The target is a RelE/ParE family toxin of a type II toxin-antitoxin system from Verrucomicrobiaceae.

Target sequence: MLPSASLGKPPRPAWRRSLEDETGPPLPRALCDADDAKRWYDHCDEGLGSEFLRSVDECLGRIRRDPGRYRLFKPPYRKTLLRRFPYQVVYEERGESIWVLAVFHSSRDPKQLANRMR

Starting binder sequence: QLSEEEEDELYEALGKLTTEILRFLKENKKKGKLSKKEIKKELDKKVDKFAKKYGKKIKKLIKKNGKEFLELIQ

Here is the predicted structure of the unmutated complex.
């Protein structure tokens, strides 16, 4: 008997629902970004990955509430910063939807985002 | 408050600082010589030392943000 299986399927974590719901369409690269960072932080210090994901969720909430508030990264893309972690969320508004392009470390070369941009 | 250039400088610095912090944690996990309290004390010194490389405004923010990051560490 698996303890978690006896309760049915667990809901998706809040940070994943935020990425999926705020953007509507799939965001596999941004989801992978967040999951990779989470695993890396957990490897460094148990529980730190969960704190990282809470910061991502908080950031996505800020974007949803006022998507035009944050500075332009490279038009039409905007970016904002996570609290407490040196990461950036790059996104754009497409009509009434928000598309999250990336969740990436501030020390990484931004040229790595070029192949994600239109 | 912060210019875009100052913000970019700050977050690049925090990226480097947090990487140093995490390397120290990884090394200490393997050796196991320091207590959690001693580890945090040493990391606090590292934040202060790292911040000295920057001008007054950015130094203050590096210390603030760096020490907030340390509060997340188990």
């Amino acid at each position: 008997m698996l303890p978690s299986a006896s309760l049915g399927k667990p809901p998706r974590p809040a940070w994943r629902r935020s990425l999926e719901d705020e953007t509507g369409p799939p965001l596999p690269r941004a989801l992978c970004d967040a999951d990779d960072a989470k695993r890396w932080y957990d490897h460094c210090d148990e529980g730190l990955g969960s704190e990282f994901l809470r910061s991502v969720d908080e950031c996505l909430g800020r974007i949803r509430r006022d998507p035009g508030r944050y500075r332009l990264f490279k038009p039409p893309y905007r970016k904002t910063l996570l609290r407490r972690f040196p990461y950036q969320v790059v996104y754009e508004e497409r009509g009434e939807s928000i598309w999250v392009l990336a969740v990436f470390h501030s020390s990484r070369d931004p040229k790595q985002l070029a192949n994600r941009m239109r | 408050q912060l210019s875009e250039e100052e913000e970019d400088e700050l977050y690049e610095a925090l990226g480097k600082l947090t990487t140093e912090i995490l390397r120290f944690l990884k090394e200490n996990k393997k050796k196991g010589k320091l207590s959690k309290k001693e580890i945090k004390k040493e990391l606090d010194k590292k934040v202060d030392k790292f911040a000295k490389k920057y001008g007054k405004k950015i130094k203050k923010l590096i210390k603030k943000n760096g020490k907030e990051f340390l509060e997340l560490i188990q």

Every structure and outcome here is computed rather than measured.

Problem: Leu22, in the binder's first helix, packs against the target's Trp40, Tyr41 and Cys44. What happens to predicted affinity when Leu22 is changed to Phe?

Solution: Predicted affinity falls sharply. The variant has no reliably modelled position on the target. Phenylalanine is hydrophobic too, but its rigid ring may not fit the space that suits a branched leucine.

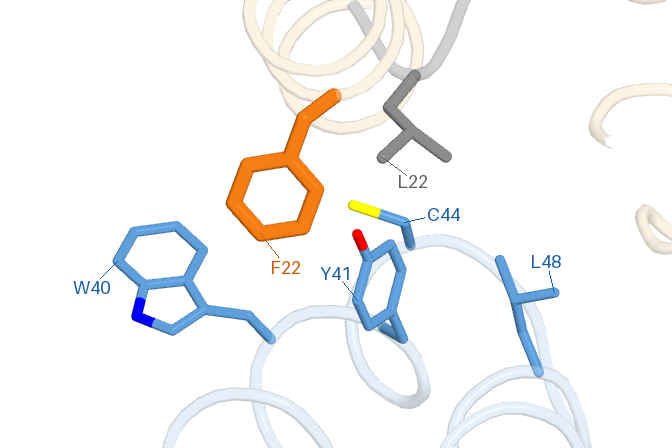
Leu22 to Phe beside target Trp40, Tyr41 and Cys44, with the old side chain gray, the new one orange and target residues blue. In every panel, a dashed line is a polar contact in that particular model; only those that persist from model to model count as bonds in the text.

Problem: Binder Lys29, in the first helix, hydrogen-bonds to the backbone of target Cys44, while Phe69, in the third, rests on target Tyr41 and Phe85. What verdict describes the predicted effect of Lys29 to Ser with Phe69 to Leu?

Solution: Decline, and a steep one. No convincing complex emerges. Lost reach at 29 or a lost ring at 69 could be responsible, and this pair cannot separate them.

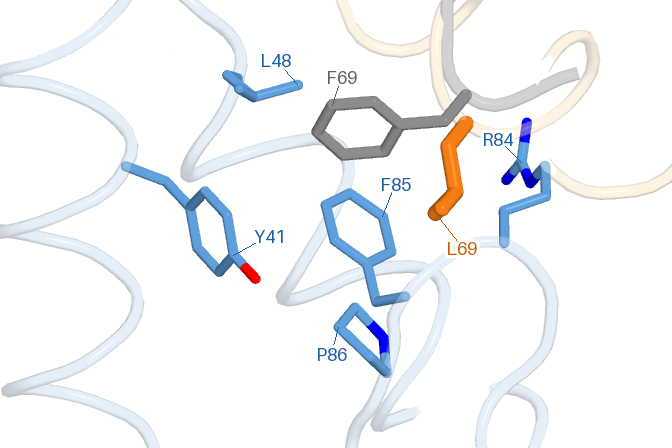
Phe69 to Leu near target Tyr41 and Phe85, with the variant laid onto the earlier design's pose.

Problem: Tyr11, in the binder's first helix, lies against target Leu81 and Pro86 and hydrogen-bonds to the backbone of Leu82. Is it true that Tyr11 to Ala would leave binding unaffected?

Solution: No, binding is predicted to drop. Ala11 touches only Leu81, and binder Glu7 loses its own packing on that residue. A methyl group probably covers too little of this largely nonpolar surface.

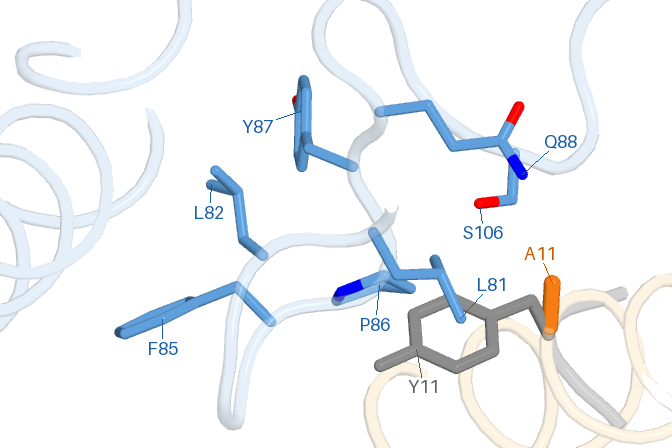
Tyr11 to Ala near target Leu81, Leu82 and Pro86.

Problem: Binder Lys29 donates a hydrogen bond to the target's Cys44 backbone. How does predicted affinity respond to Lys29 to Val alone?

Solution: Predicted affinity falls a long way. Val29 makes no lasting contact with the target. Short and nonpolar, it presumably cannot replace an amino group delivered on a long, flexible chain.

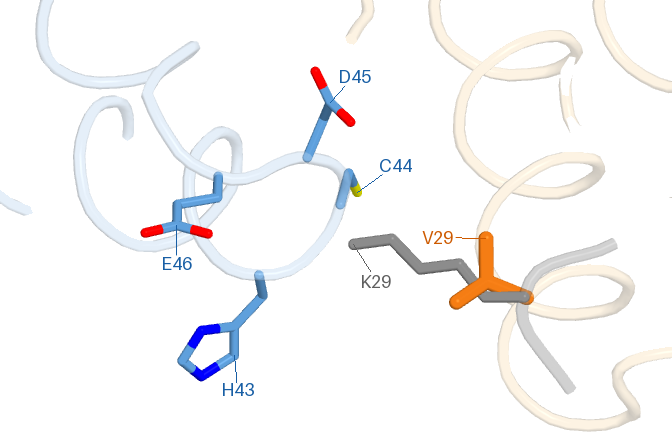
Lys29 to Val near target Cys44 and Asp45.

Problem: Binder Phe69 packs against two target rings, Tyr41 and Phe85. What is the predicted consequence of Phe69 to Leu by itself?

Solution: Decline, by a wide margin. Again the binder cannot be placed with confidence, so this substitution is damaging even without Ser29. Leucine likely lacks the broad, flat face that these aromatic neighbours favor.

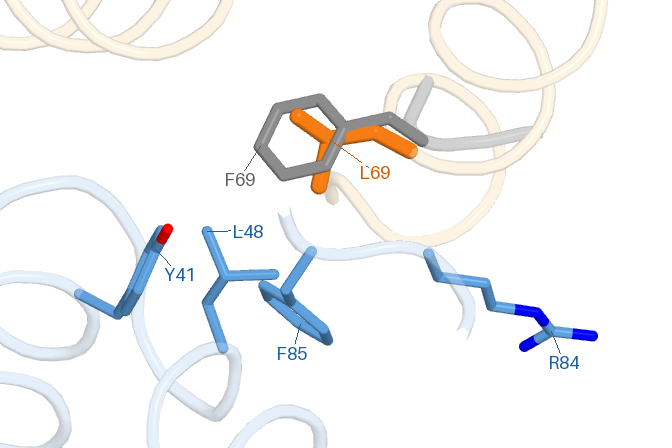
Phe69 to Leu near target Tyr41, Leu48 and Phe85.

Problem: Thr18, in the binder's first helix, touches only target Pro86. Would Thr18 to Gln leave binding unchanged?

Solution: No, binding is predicted to rise, and this variant becomes the running best. Gln18 keeps the Pro86 contact, packs against target Tyr41, and hydrogen-bonds to both Tyr41 and the Arg84 backbone. Binder Phe69 also gains contact with target Leu48. The longer side chain seems to bring its amide to polar partners that threonine cannot reach.

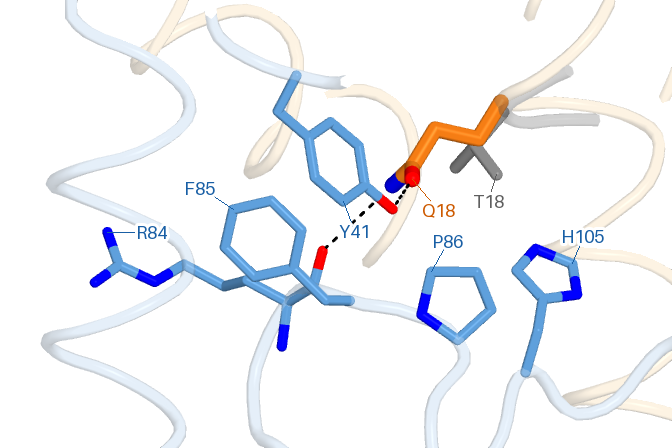
Thr18 to Gln among target Tyr41, Arg84 and Pro86.

Problem: In the Gln18 binder, Asp8 of the first helix forms salt bridges with target Arg71 and Lys79, and Leu22 lies against Trp40, Tyr41 and Cys44. What happens to predicted affinity with Asp8 to Ser and Leu22 to Ala?

Solution: Predicted affinity falls. Ser8 has no stable partner, Ala22 reaches only Trp40, and Gln18 stops packing on Tyr41. Binder Phe69 picks up Tyr41 and the Leu2 backbone bonds to Arg71, apparently without compensating. The cost may come from lost charge pairing, lost hydrophobic bulk or both.

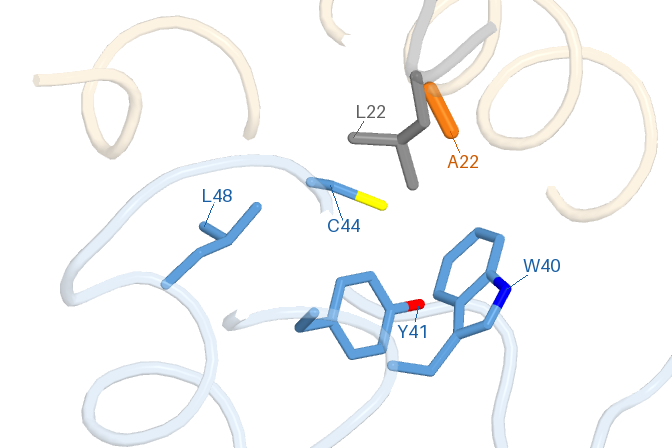
Leu22 to Ala beside target Trp40, Tyr41 and Cys44.

Problem: Leu72, in the binder's third helix, nestles among target Leu48, Glu51, Arg84 and Phe85. Which word sums up the predicted effect of Leu72 to Phe?

Solution: Decline, a large one. Phe72 retains the other contacts but loses Leu48. The ring probably cannot settle into the hollow as leucine does.

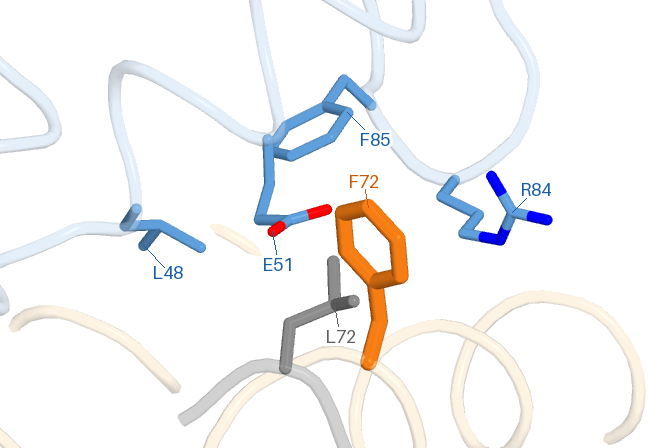
Leu72 to Phe among target Leu48, Glu51, Arg84 and Phe85.

Problem: In the running best, Phe69 sits against target Leu48 and Phe85. Is it true that Phe69 to Tyr would make no difference to binding?

Solution: No, predicted binding drops steeply. Tyr69 touches the same residues, so the contacts do not explain the loss. One possibility is that the added hydroxyl sits in nonpolar surroundings without a hydrogen-bond partner.

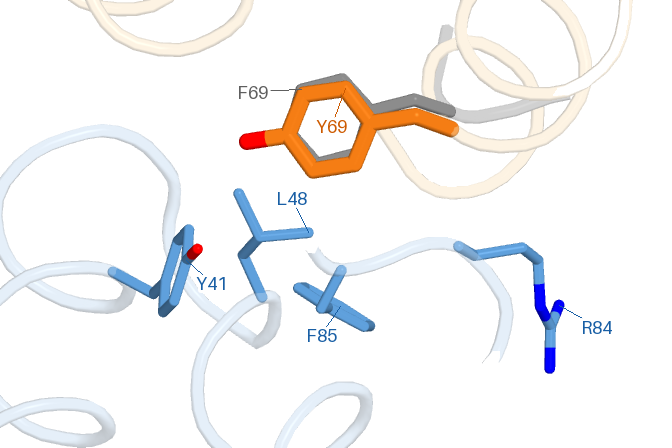
Phe69 to Tyr near target Leu48 and Phe85.

Problem: Binder Leu22 covers Trp40, Tyr41 and Cys44 on a target helix. What does Leu22 to Asn do to predicted affinity?

Solution: Predicted affinity falls heavily. Asn22 keeps Trp40 and Cys44 but loses Tyr41, and contacts shift all along the binder's first helix. Binder Leu25 and Lys26 now touch target Cys44 and Trp40, respectively, and Glu7 leaves Leu81. Binder Tyr11 gives up Pro86 and its bond to Leu82, meeting Gln88 instead. Although close to leucine in size, a polar amide is likely a poor match for this hydrophobic patch.

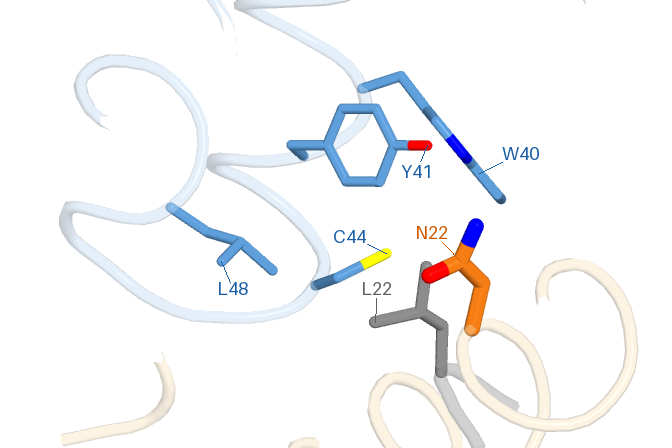
Leu22 to Asn beside target Trp40, Tyr41 and Cys44.

Problem: Glu4, at the start of the binder's first helix, packs on target Arg71 and forms a salt bridge with it. What is the predicted consequence of Glu4 to Ser?

Solution: None. The two designs come out about level, and the running best keeps Glu4. Ser4 hydrogen-bonds to Arg71. The salt bridge may be dispensable because other acidic binder residues already engage that arginine.

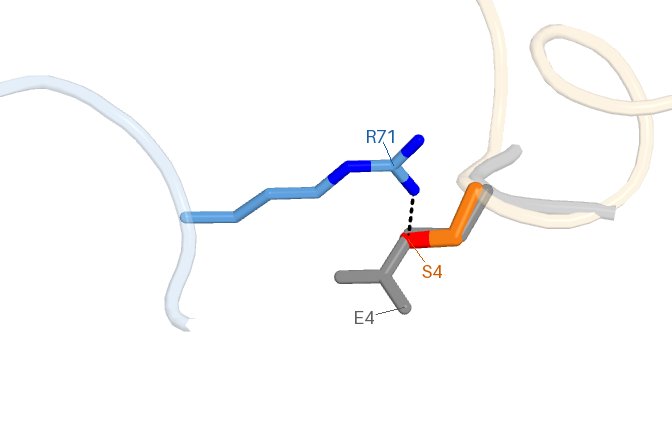
Glu4 to Ser beside target Arg71.

Problem: Binder Glu7, in the first helix, pairs with target Arg71 and touches Leu81, while Leu22 rests on Trp40, Tyr41 and Cys44. Would binding be unaffected by Glu7 to Tyr with Leu22 to Arg?

Solution: No, predicted binding drops greatly, and no dependable bound arrangement is found. A charge on the hydrophobic patch is a plausible cause, but the acid at 7 disappears too, so neither substitution can be singled out.

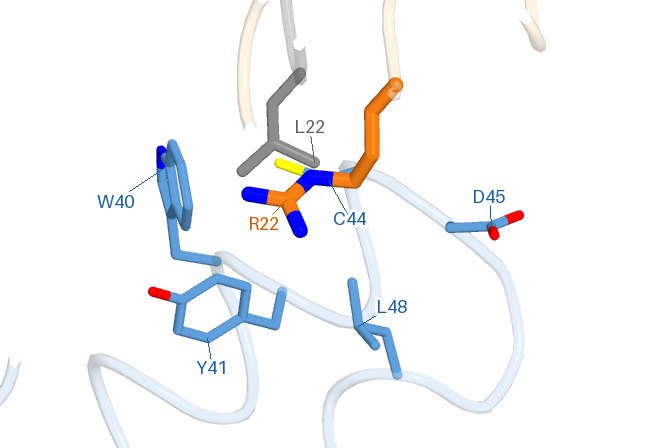
Leu22 to Arg near target Trp40, Tyr41, Cys44 and Asp45.

Problem: Binder Tyr11 packs on target Leu81 and Pro86 and hydrogen-bonds to the Leu82 backbone. What happens to predicted affinity with Tyr11 to Phe?

Solution: Predicted affinity rises, making this the running best. The hydrogen bond is gone, but Phe11 keeps Leu81 and Pro86 and adds target Tyr87, Gln88 and Ser106. Binder Asn65 gains contact with target Arg84, while Glu7 loses Leu81. Freed of its hydroxyl, the ring may seat itself more fully. Taken with the alanine variant, this suggests that the ring matters more than the hydrogen bond.

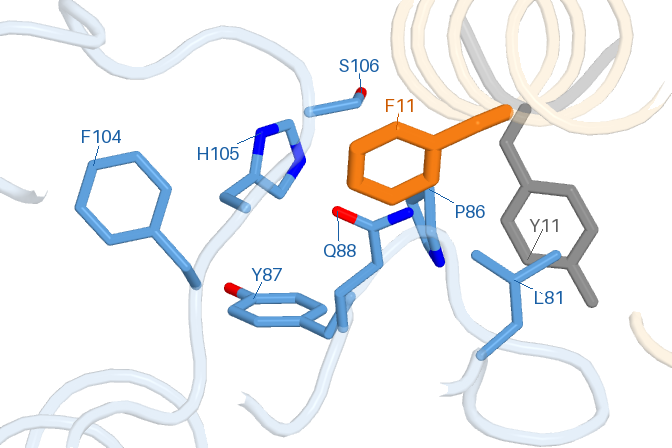
Tyr11 to Phe among target Leu81, Pro86, Tyr87, Gln88 and Ser106.

Problem: The running best now carries Phe11 and Gln18. Its C-terminal Gln74 hydrogen-bonds through its backbone to target Asp45. What verdict describes the predicted effect of Gln74 to Asn?

Solution: None. Predicted binding is about the same, and Gln74 stays. Asn74 makes the same backbone bond, which presumably depends little on side-chain length.

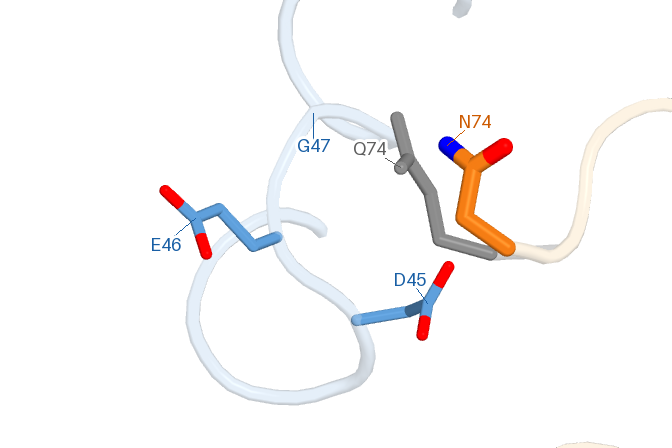
Gln74 to Asn near target Asp45 and Glu46.

Problem: In the running best, binder Glu4 simply packs against target Arg71. Is it true that Glu4 to Leu would leave binding unaffected?

Solution: Yes, it is predicted to be essentially unaffected, and Glu4 is retained. Leu4 rests on Arg71 in the same way. With acidic, small polar and hydrophobic residues faring alike, this position seems to ask little of its side chain.

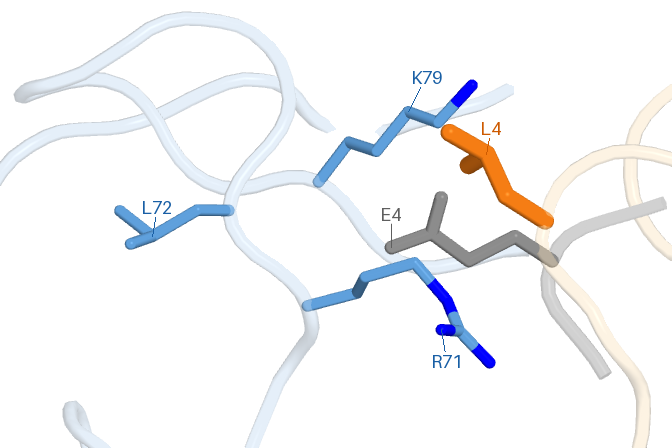
Glu4 to Leu near target Arg71 and Lys79.

Problem: Leu25, in the binder's first helix, has no consistent target contact, and Ile73, in its C-terminal loop, only grazes target Asp45 and Leu48. What happens to predicted affinity with Leu25 to His and Ile73 to Leu?

Solution: Predicted affinity rises, and both substitutions enter the running best. His25 packs against Asp45, while Leu73 brushes the same residues as isoleucine did. A polar imidazole may be a better neighbour for an aspartate, but neither substitution is tried alone, so the credit belongs to the pair.

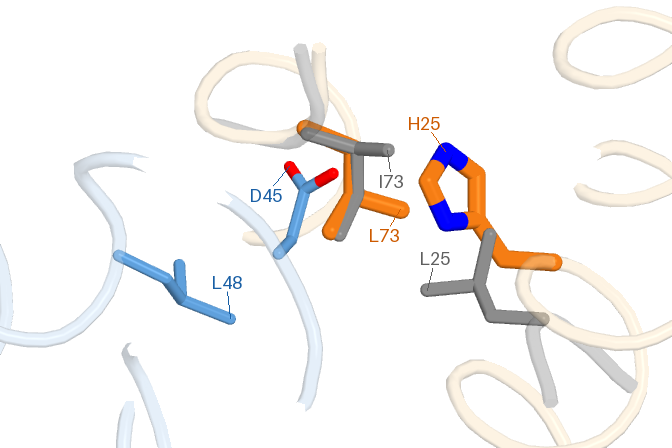
Leu25 to His and Ile73 to Leu near target Asp45 and Leu48.

Problem: Binder Leu22 still lies against target Trp40, Tyr41 and Cys44. What is the predicted consequence of Leu22 to Tyr?

Solution: Decline, a severe one. The variant finds no credible placement on the target. As with phenylalanine, the ring is probably too bulky or the wrong shape for this spot.

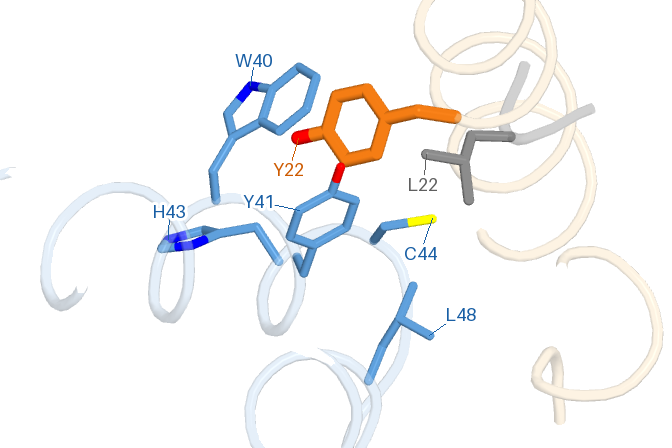
Leu22 to Tyr beside target Trp40, Tyr41 and Cys44.

The best design overall carries Tyr11 to Phe, Thr18 to Gln, Leu25 to His and Ile73 to Leu. Its interface is modelled with confidence, and it is predicted to bind far better than the starting binder.

Final binder sequence: QLSEEEEDELFEALGKLQTEILRFHKENKKKGKLSKKEIKKELDKKVDKFAKKYGKKIKKLIKKNGKEFLELLQ

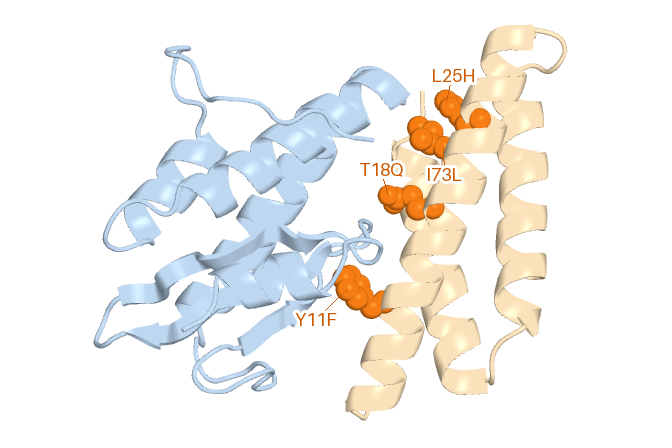
The final complex, with the target pale blue, the binder pale orange and the side chains that differ from the start as orange spheres.

Against this target, the predictions favor closely fitted hydrophobic side chains. On the binder, that means Phe11 over target Leu81 and Pro86 to Gln88, Leu22 against Trp40, Tyr41 and Cys44, Phe69 against Leu48 and Phe85, and Leu72 among Leu48, Glu51, Arg84 and Phe85.

Around that core, they favor polar side chains with enough reach: binder Gln18 bridging target Tyr41 and the Arg84 backbone, and Lys29, which ends up in a salt bridge with target Asp45. Binder His25, also beside Asp45, is favored in company with Leu73. Binder Glu7 and Asp8 pair with target Arg71 and Lys79, respectively, and are reasonable to keep, though neither is varied alone. Positions 4 and 74 tolerate the substitutions tried.

The changes predicted to weaken binding, and so to avoid, are a ring at 22 or 72, a polar amide at 22, a tiny residue at 11, a short nonpolar one at 29, and either losing the ring or adding a hydroxyl at 69.